Designing a minibinder against shikimate kinase

The target is shikimate kinase from a Gammaproteobacteria bacterium.

Target sequence: MEKSYPSISIIGMAGSGKTEIGKRLASIFDFDFFDTDQIIEEHFNKSLQSILEEVGYLELRQIEQSTIKDIQLRNCVVATGGSAIYGDQGMRYLKNKTVMIFLDVTFETIKDRGINFSDRGFAKDPNLSVAEEFDNRLELYNKYADIKVDNNSSINQCIKEIIRLVS

Starting binder sequence: SQRLEDDKIAILVLAERLVEIAAELERLEPAIARAKGAGDPEEYARLKRRYNFLQIRQPTTRKTRPKAIERVRRALQ

Computed backbone of the complex, before any changes:
């Protein structure tokens, strides 16, 4: 029936560990790894922050949705940008072909990890605070996720839990 | 290296998972029979879905662990 585990998608805020955990899971399962932020930056030869400043947060979100839909979802791990959950089509494309994992971290943990939202292409309505945006995203992450995993402490424990849940 | 440490993590976790799968399958067999005998179609379906999930994962997990073991062996040579 199955020759390998299902493909995995990873959602969550910047600083939740999506890229690091995604790369390590892909290595363990011998899967391809895709990071949508990296794909976008390579395609435009620009940082996400520069793209955000040029086109605005709504267009950057649309670029992310197109990027997600262009990934062939076979034996892979996909780490998305934090705002991917604002586009239902891209999220349903991921959910149809992957187990979607939300890496749950508190705002305090993100701050302790030294994440600076002013230079990461944080696609947010400029009229909202970062805290307001965090709360809005949390609701959507919980809406879309198949599995929620805590990553406020040990990345190794988070990886162990994910392996157990998908095996 | 990080890959070596991750493979060691996987070897341990997948061994524990195989023990868990076997134990749960053994418990589910009589539970499924009881739900069928009691005429509880919702509980029967829930238990069957869990049983089928584990049966599909068991052979994949049995194959995945040896691959991690072989990667560790090569790395230590």
């Amino acid at each position: 029936m199955e020759k390998s585990y299902p493909s995995i998608s990873i959602i969550g805020m910047a600083g939740s560990g999506k890229t690091e955990i995604g790369k390590r899971l892909a290595s363990i399962f011998d899967f391809d790894f895709f990071d949508t932020d990296q794909i976008i930056e390579e395609h435009f030869n620009k940082s996400l922050q520069s793209i955000l400043e040029e086109v605005g947060y709504l267009e950057l979100r649309q670029i992310e949705q197109s990027t997600i839909k262009d990934i062939q979802l076979r034996n892979c791990v996909v780490a998305t940008g934090g705002s991917a959950i604002y586009g239902d089509q891209g999220m349903r494309y991921l959910k149809n072909k992957t187990v979607m994992i939300f890496l749950d971290v508190t705002f305090e943990t993100i701050k302790d990890r030294g994440i600076n939202f002013s230079d990461r292409g944080f696609a947010k309505d400029p009229n909202l605070s970062v805290a307001e945006e965090f709360d809005n995203r949390l609701e959507l992450y919980n809406k879309y996720a198949d599995i929620k995993v805590d990553n406020n402490s040990s990345i190794n424990q988070c990886i162990k839990e994910i392996i157990r849940l998908v095996s | 290296s990080q890959r070596l440490e991750d493979d060691k993590i996987a070897i341990l976790v997948l061994a524990e998972r195989l023990v868990e799968i076997a134990a749960e399958l053994e418990r589910l067999e009589p539970a499924i029979a009881r739900a069928k005998g009691a005429g509880d179609p919702e509980e029967y379906a829930r238990l069957k879905r869990r049983y089928n999930f584990l049966q599909i994962r068991q052979p994949t997990t049995r194959k995945t662990r040896p691959k991690a073991i072989e990667r560790v062996r090569r790395a230590l040579q």

All structures and outcomes here come from computer predictions of the interface, and none has been confirmed by experiment.

With the starting design as the reference, what follows from replacing I with M at position 9, in the binder's first helix?

Prediction: The mutant scores far below the reference. I9 rests against target N156 and K160, whereas M9 meets I159 and K160. In the second helix, binder R57 loses touch with target Y5 and P6. These shifts do not readily explain so large a drop.

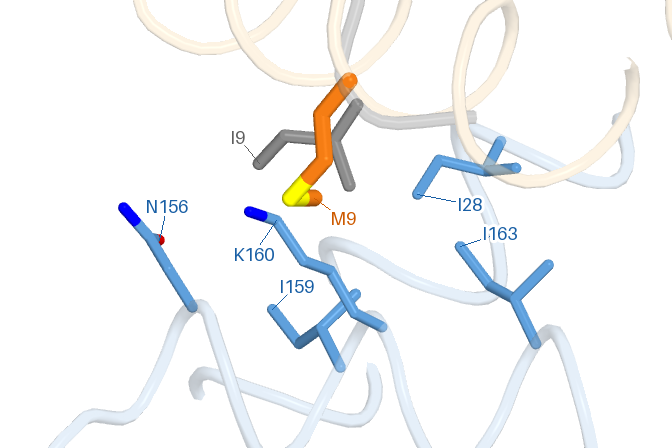
I to M at position 9 near target N156, I159 and K160, with the old side chain gray, the new one orange and target residues blue. These views use one predicted model apiece and draw its polar contacts as dashes; some don't hold up in repeat predictions, and the text doesn't count them.

What does A to L at position 68, in the second helix, do?

Prediction: It is expected to stabilize the complex, and the mutant becomes the reference. Alanine has no consistent contact, while leucine just reaches target I28. Binder R71 gains a hydrogen bond to the backbone of target S27, although binder I9 leaves target N156. The longer nonpolar side chain may help seat this end of the helix.

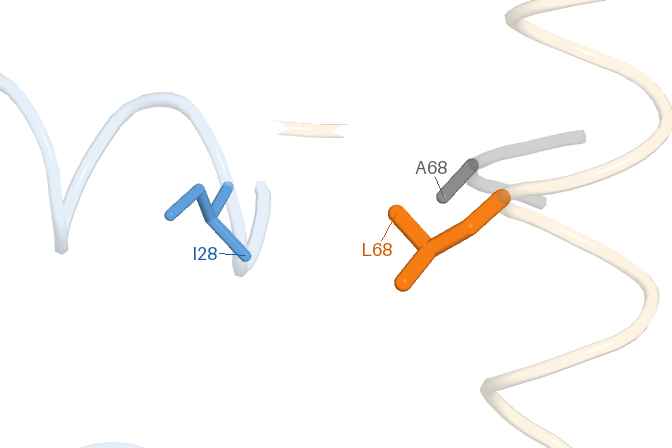
A to L at position 68, with target I28.

How does D to Y at position 6, in the first helix, fare?

Prediction: It falls far below the reference. D6 lies against target R24 and I28 and forms a salt bridge with R24. With tyrosine, the binder cannot be placed confidently, so its new contacts are unknown. Losing the negative charge is a plausible cause.

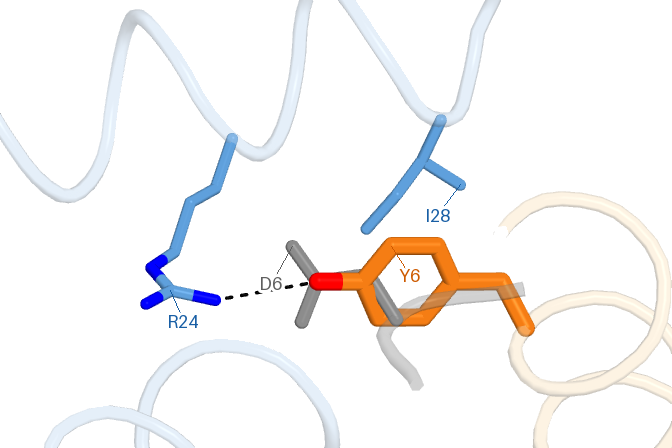
D to Y at position 6, with target R24 and I28.

And what about D to S at position 6?

Prediction: This replacement is predicted to destabilize the complex greatly. Serine still touches target I28 but loses R24 and the salt bridge. Binder I9 and A10 pick up packing on target N156 and I28, respectively, while binder R17 loses a hydrogen bond to the backbone of target R164. Since both a large and a small neutral residue do poorly, the charge probably matters.

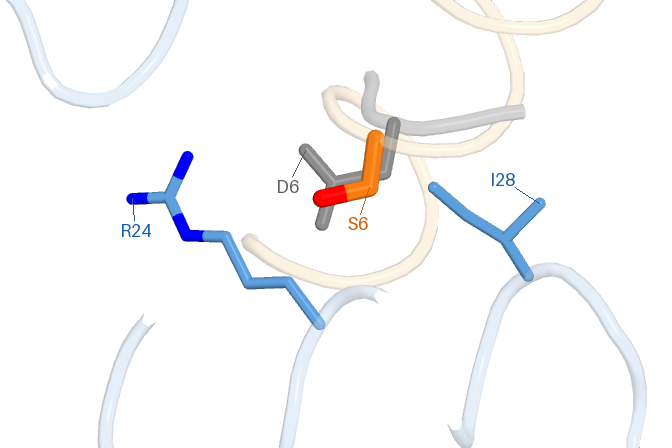
D to S at position 6, with target R24 and I28.

What happens with L to S at position 14, in the first helix?

Prediction: The mutant scores far below the reference. L14 sits against target I163, and serine leaves no reliable binding arrangement. A small polar group is probably unable to cover that hydrophobic surface as leucine does.

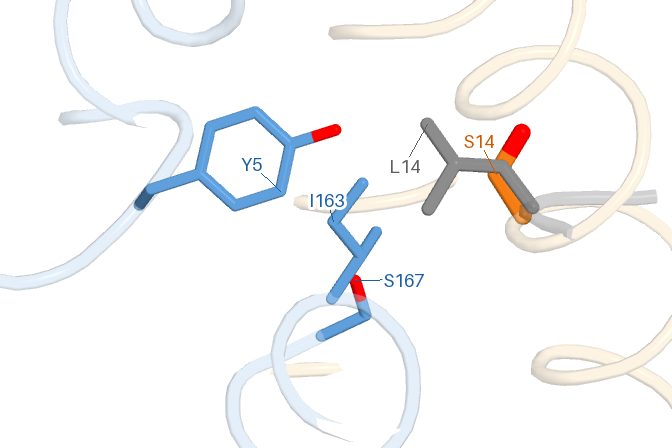
L to S at position 14, with target Y5, I163 and S167.

Further along that helix, what comes of I to M at position 21?

Prediction: The mutant is about level with the reference, which stays. Isoleucine only grazes target S167, and methionine makes no lasting contact. There seems to be little to lose at this edge.

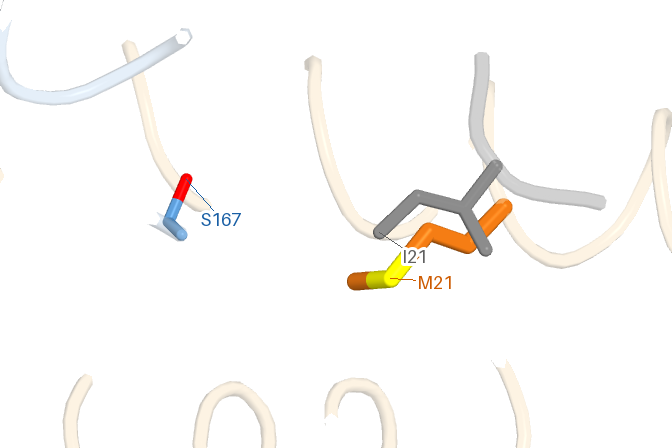
I to M at position 21, with target S167.

How does the complex respond to R to F at binder position 3?

Prediction: Its modelled stability hardly changes, and arginine is kept. Near the start of the first helix, R3 forms a hydrogen bond with target S27 and a salt bridge with target D30. Phenylalanine instead lies against target R24 and S27, and this packing may offset the lost polar interactions.

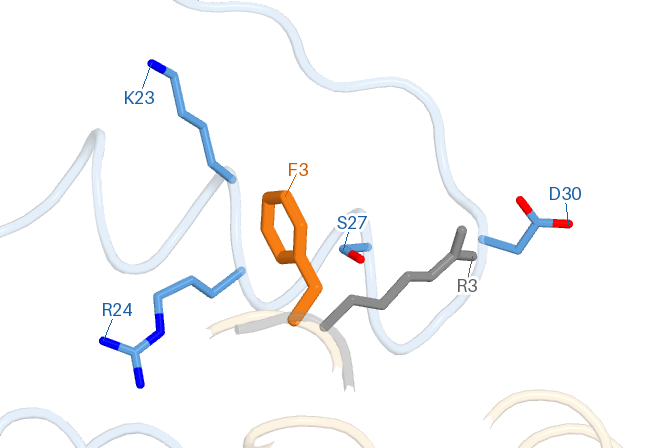
R to F at position 3, with target R24, S27 and D30.

Now take F to T at position 53, T to Q at position 60 and T to F at position 61, all in the second helix. How do they fare together?

Prediction: The combination scores far below the reference. Position 53 loses a faint contact with target L165. T60 packs against target K3, S4 and Y5, but glutamine only brushes K3 and S4. Position 61 trades a hydrogen bond with target Y5 for packing on S167. In the first helix, binder L14 moves from target I163 to Y5, and binder R17 loses its backbone bond to target R164 and its packing on S167. The disturbance is widespread and cannot be assigned to one replacement.

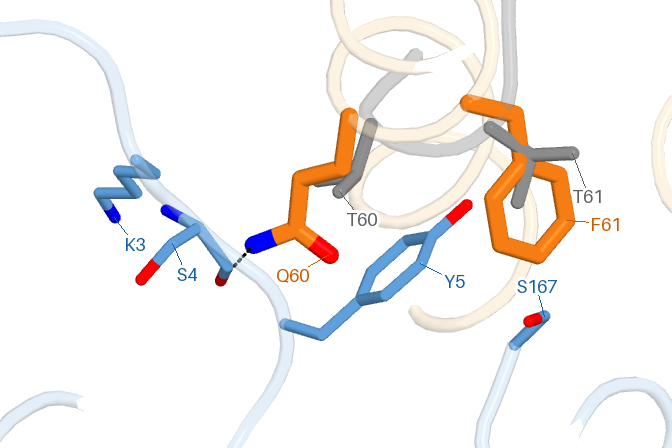
T to Q at position 60 and T to F at position 61, with target K3, S4, Y5 and S167.

What is the effect of A to L at position 10, in the first helix?

Prediction: A large destabilization is predicted. Alanine lightly touches target I28 and I163, while the leucine mutant has no dependable placement. Leucine suits those neighbors chemically, so the likely trouble is a lack of room.

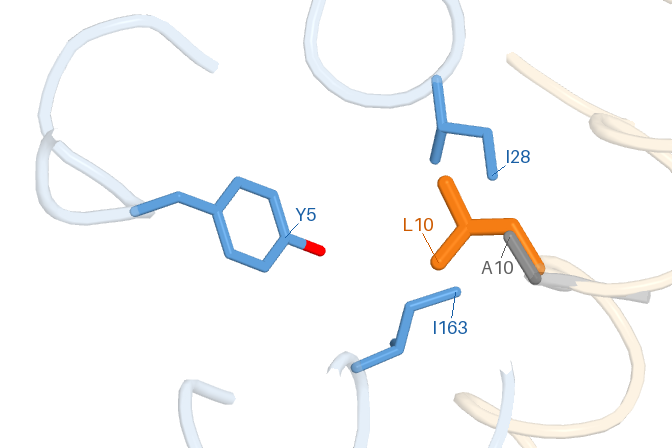
A to L at position 10, with target Y5, I28 and I163.

In the same helix, where does R to E at position 17 lead?

Prediction: The mutant lands far below the reference. R17 packs against target R164 and S167 and hydrogen bonds to their backbones, despite sitting near the positive charge of R164. Glutamate might seem a better match for that charge, yet it yields no trustworthy model of the complex. Arginine's reach and ability to donate hydrogen bonds may outweigh the repulsion.

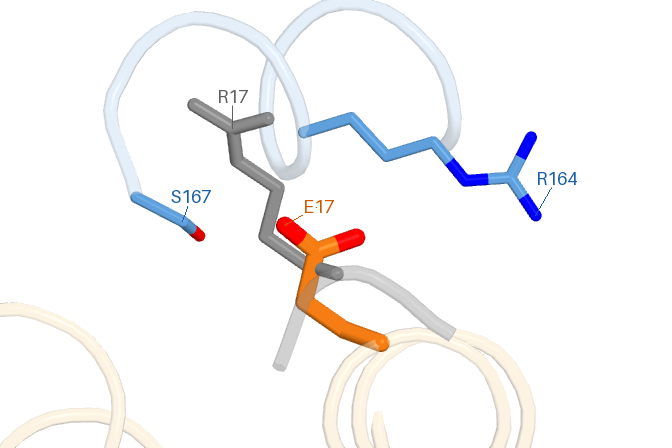
R to E at position 17, with target R164 and S167.

What does T to R at position 60 bring?

Prediction: The mutant scores above the reference and takes its place. Threonine lies against target K3, S4 and Y5. Arginine keeps K3 and Y5 and adds a hydrogen bond to the backbone of V166, apparently linking the two ends of the target chain. Binder R57 moves from target Y5 and P6 to pack on V166 and bond to the backbone of L165, while binder R17 gives up its backbone bond to target R164. Long hydrogen bond donors seem well suited to the carbonyls where the target's final helix ends.

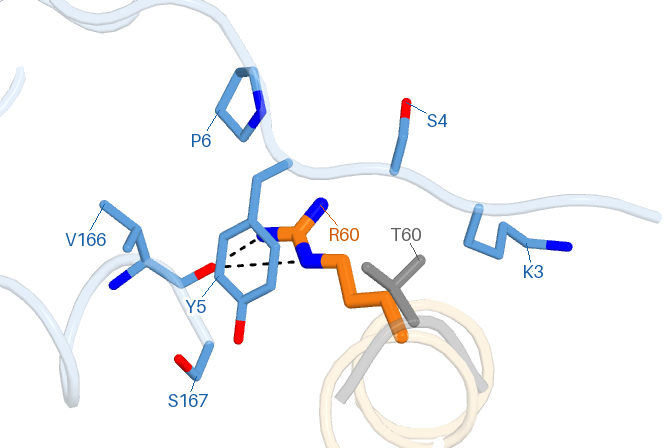
T to R at position 60, with target K3, S4, Y5 and V166.

How does L to V at position 47, in the second helix, compare?

Prediction: There is no appreciable change, so the reference stands. Neither side chain makes regular contact with the target, which fits a neutral result.

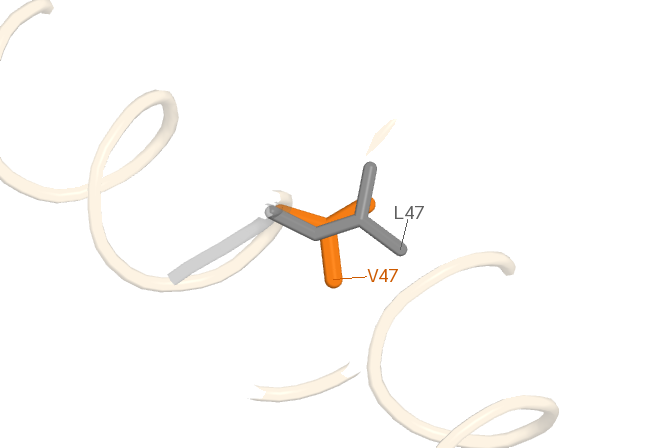
L to V at position 47, with no target residue close enough to be drawn.

What results from combining I to S at position 21, R to S at position 57 and L to M at position 68?

Prediction: Together they are predicted to destabilize the complex. Position 21 loses its marginal contact with target S167. S57 still touches S167 but lacks arginine's packing on target V166 and backbone bond to L165. M68 packs against target I28 and F29, where leucine only skims I28. Binder R17, F53 and T61 gain contacts with target R164, S167 and Y5, respectively. Losing R57 is a plausible cause, but the replacements are not tested separately.

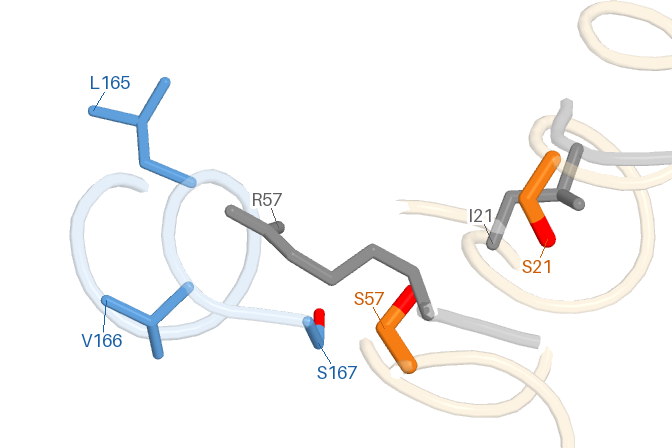
R to S at position 57 and I to S at position 21, with target L165, V166 and S167.

What about I to M at position 9, now alongside E to A at position 26 and T to S at position 61?

Prediction: This mutant scores above the reference and is carried forward. In the first helix, I9 touches only target K160, whereas M9 spreads across N156, I159 and K160. Position 26 has no persistent target contact either way. T61 packs on target S167, while serine lightly touches Y5 and S167. Binder A10 and L68 settle against target I28, although binder R3 loses its salt bridge to target D30 and binder R57 its packing on target V166. No single replacement can take the credit. Methionine alone did much worse in the starting design, so its effect probably depends on the surrounding sequence.

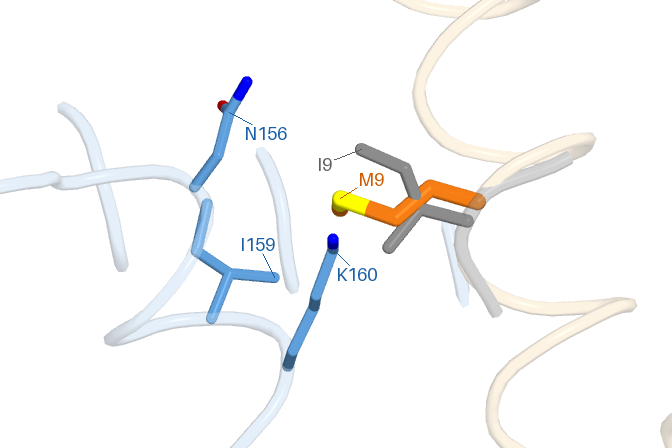
I to M at position 9, with target N156, I159 and K160.

What follows from L to H at position 68?

Prediction: The mutant scores far below the reference. Leucine packs on target I28. Histidine keeps that contact and adds packing and a hydrogen bond with target Y5, while binder R60 and T64 gain contacts with target S167 and S4, respectively. However, binder R3, M9 and A10 lose their respective contacts with target S27, N156 and I28. The polar ring may shift the binder at the first helix's expense.

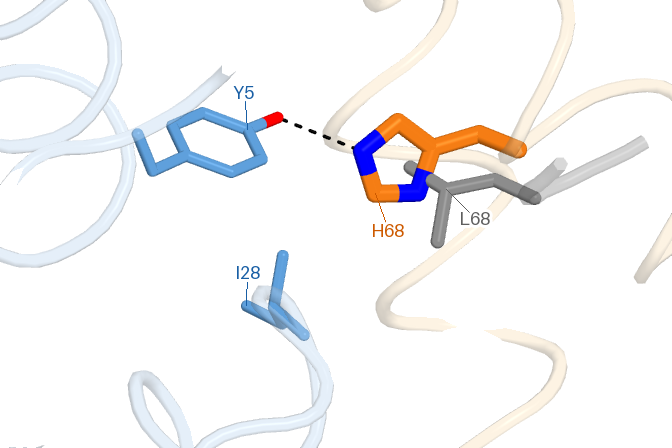
L to H at position 68, with target Y5 and I28.

The best design overall carries I to M at position 9, E to A at position 26, T to R at position 60, T to S at position 61 and A to L at position 68. It scores far above the start, with a confidently predicted interface.

Final binder sequence: SQRLEDDKMAILVLAERLVEIAAELARLEPAIARAKGAGDPEEYARLKRRYNFLQIRQPRSRKTRPKLIERVRRALQ

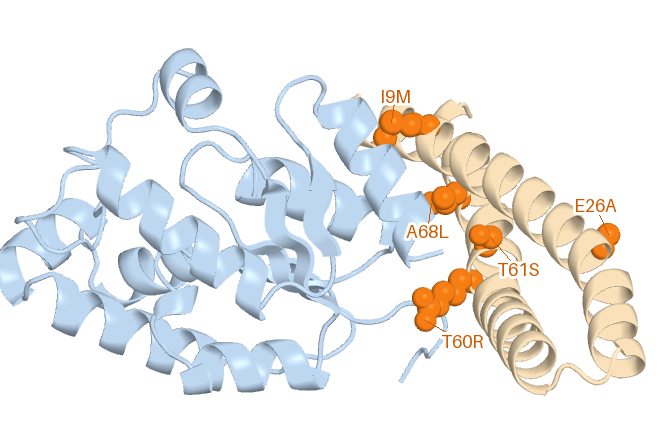
The whole final complex, with the target pale blue, the binder pale orange and side chains that differ from the start as orange spheres.

The predictions favor a first helix with negatively charged D6 facing target R24, small A10 beside target I28, hydrophobic L14 against target I163 and arginine at position 17 reaching target S167. Binder V13 and E20 add packing and a salt bridge around target R164, though neither is varied here. M9 is favored only with its accompanying replacements. On the second helix, the favored pattern is leucine at position 68 against target I28, with arginines at positions 57, 60 and 71 bonding to the target backbone, although only position 60 among these arginines is tested alone.

Binder positions 3, 21 and 47 tolerate the single replacements tried. The predictions argue against neutralizing position 6, enlarging position 10, putting a small polar residue at position 14, reversing the charge at position 17 or placing histidine at position 68.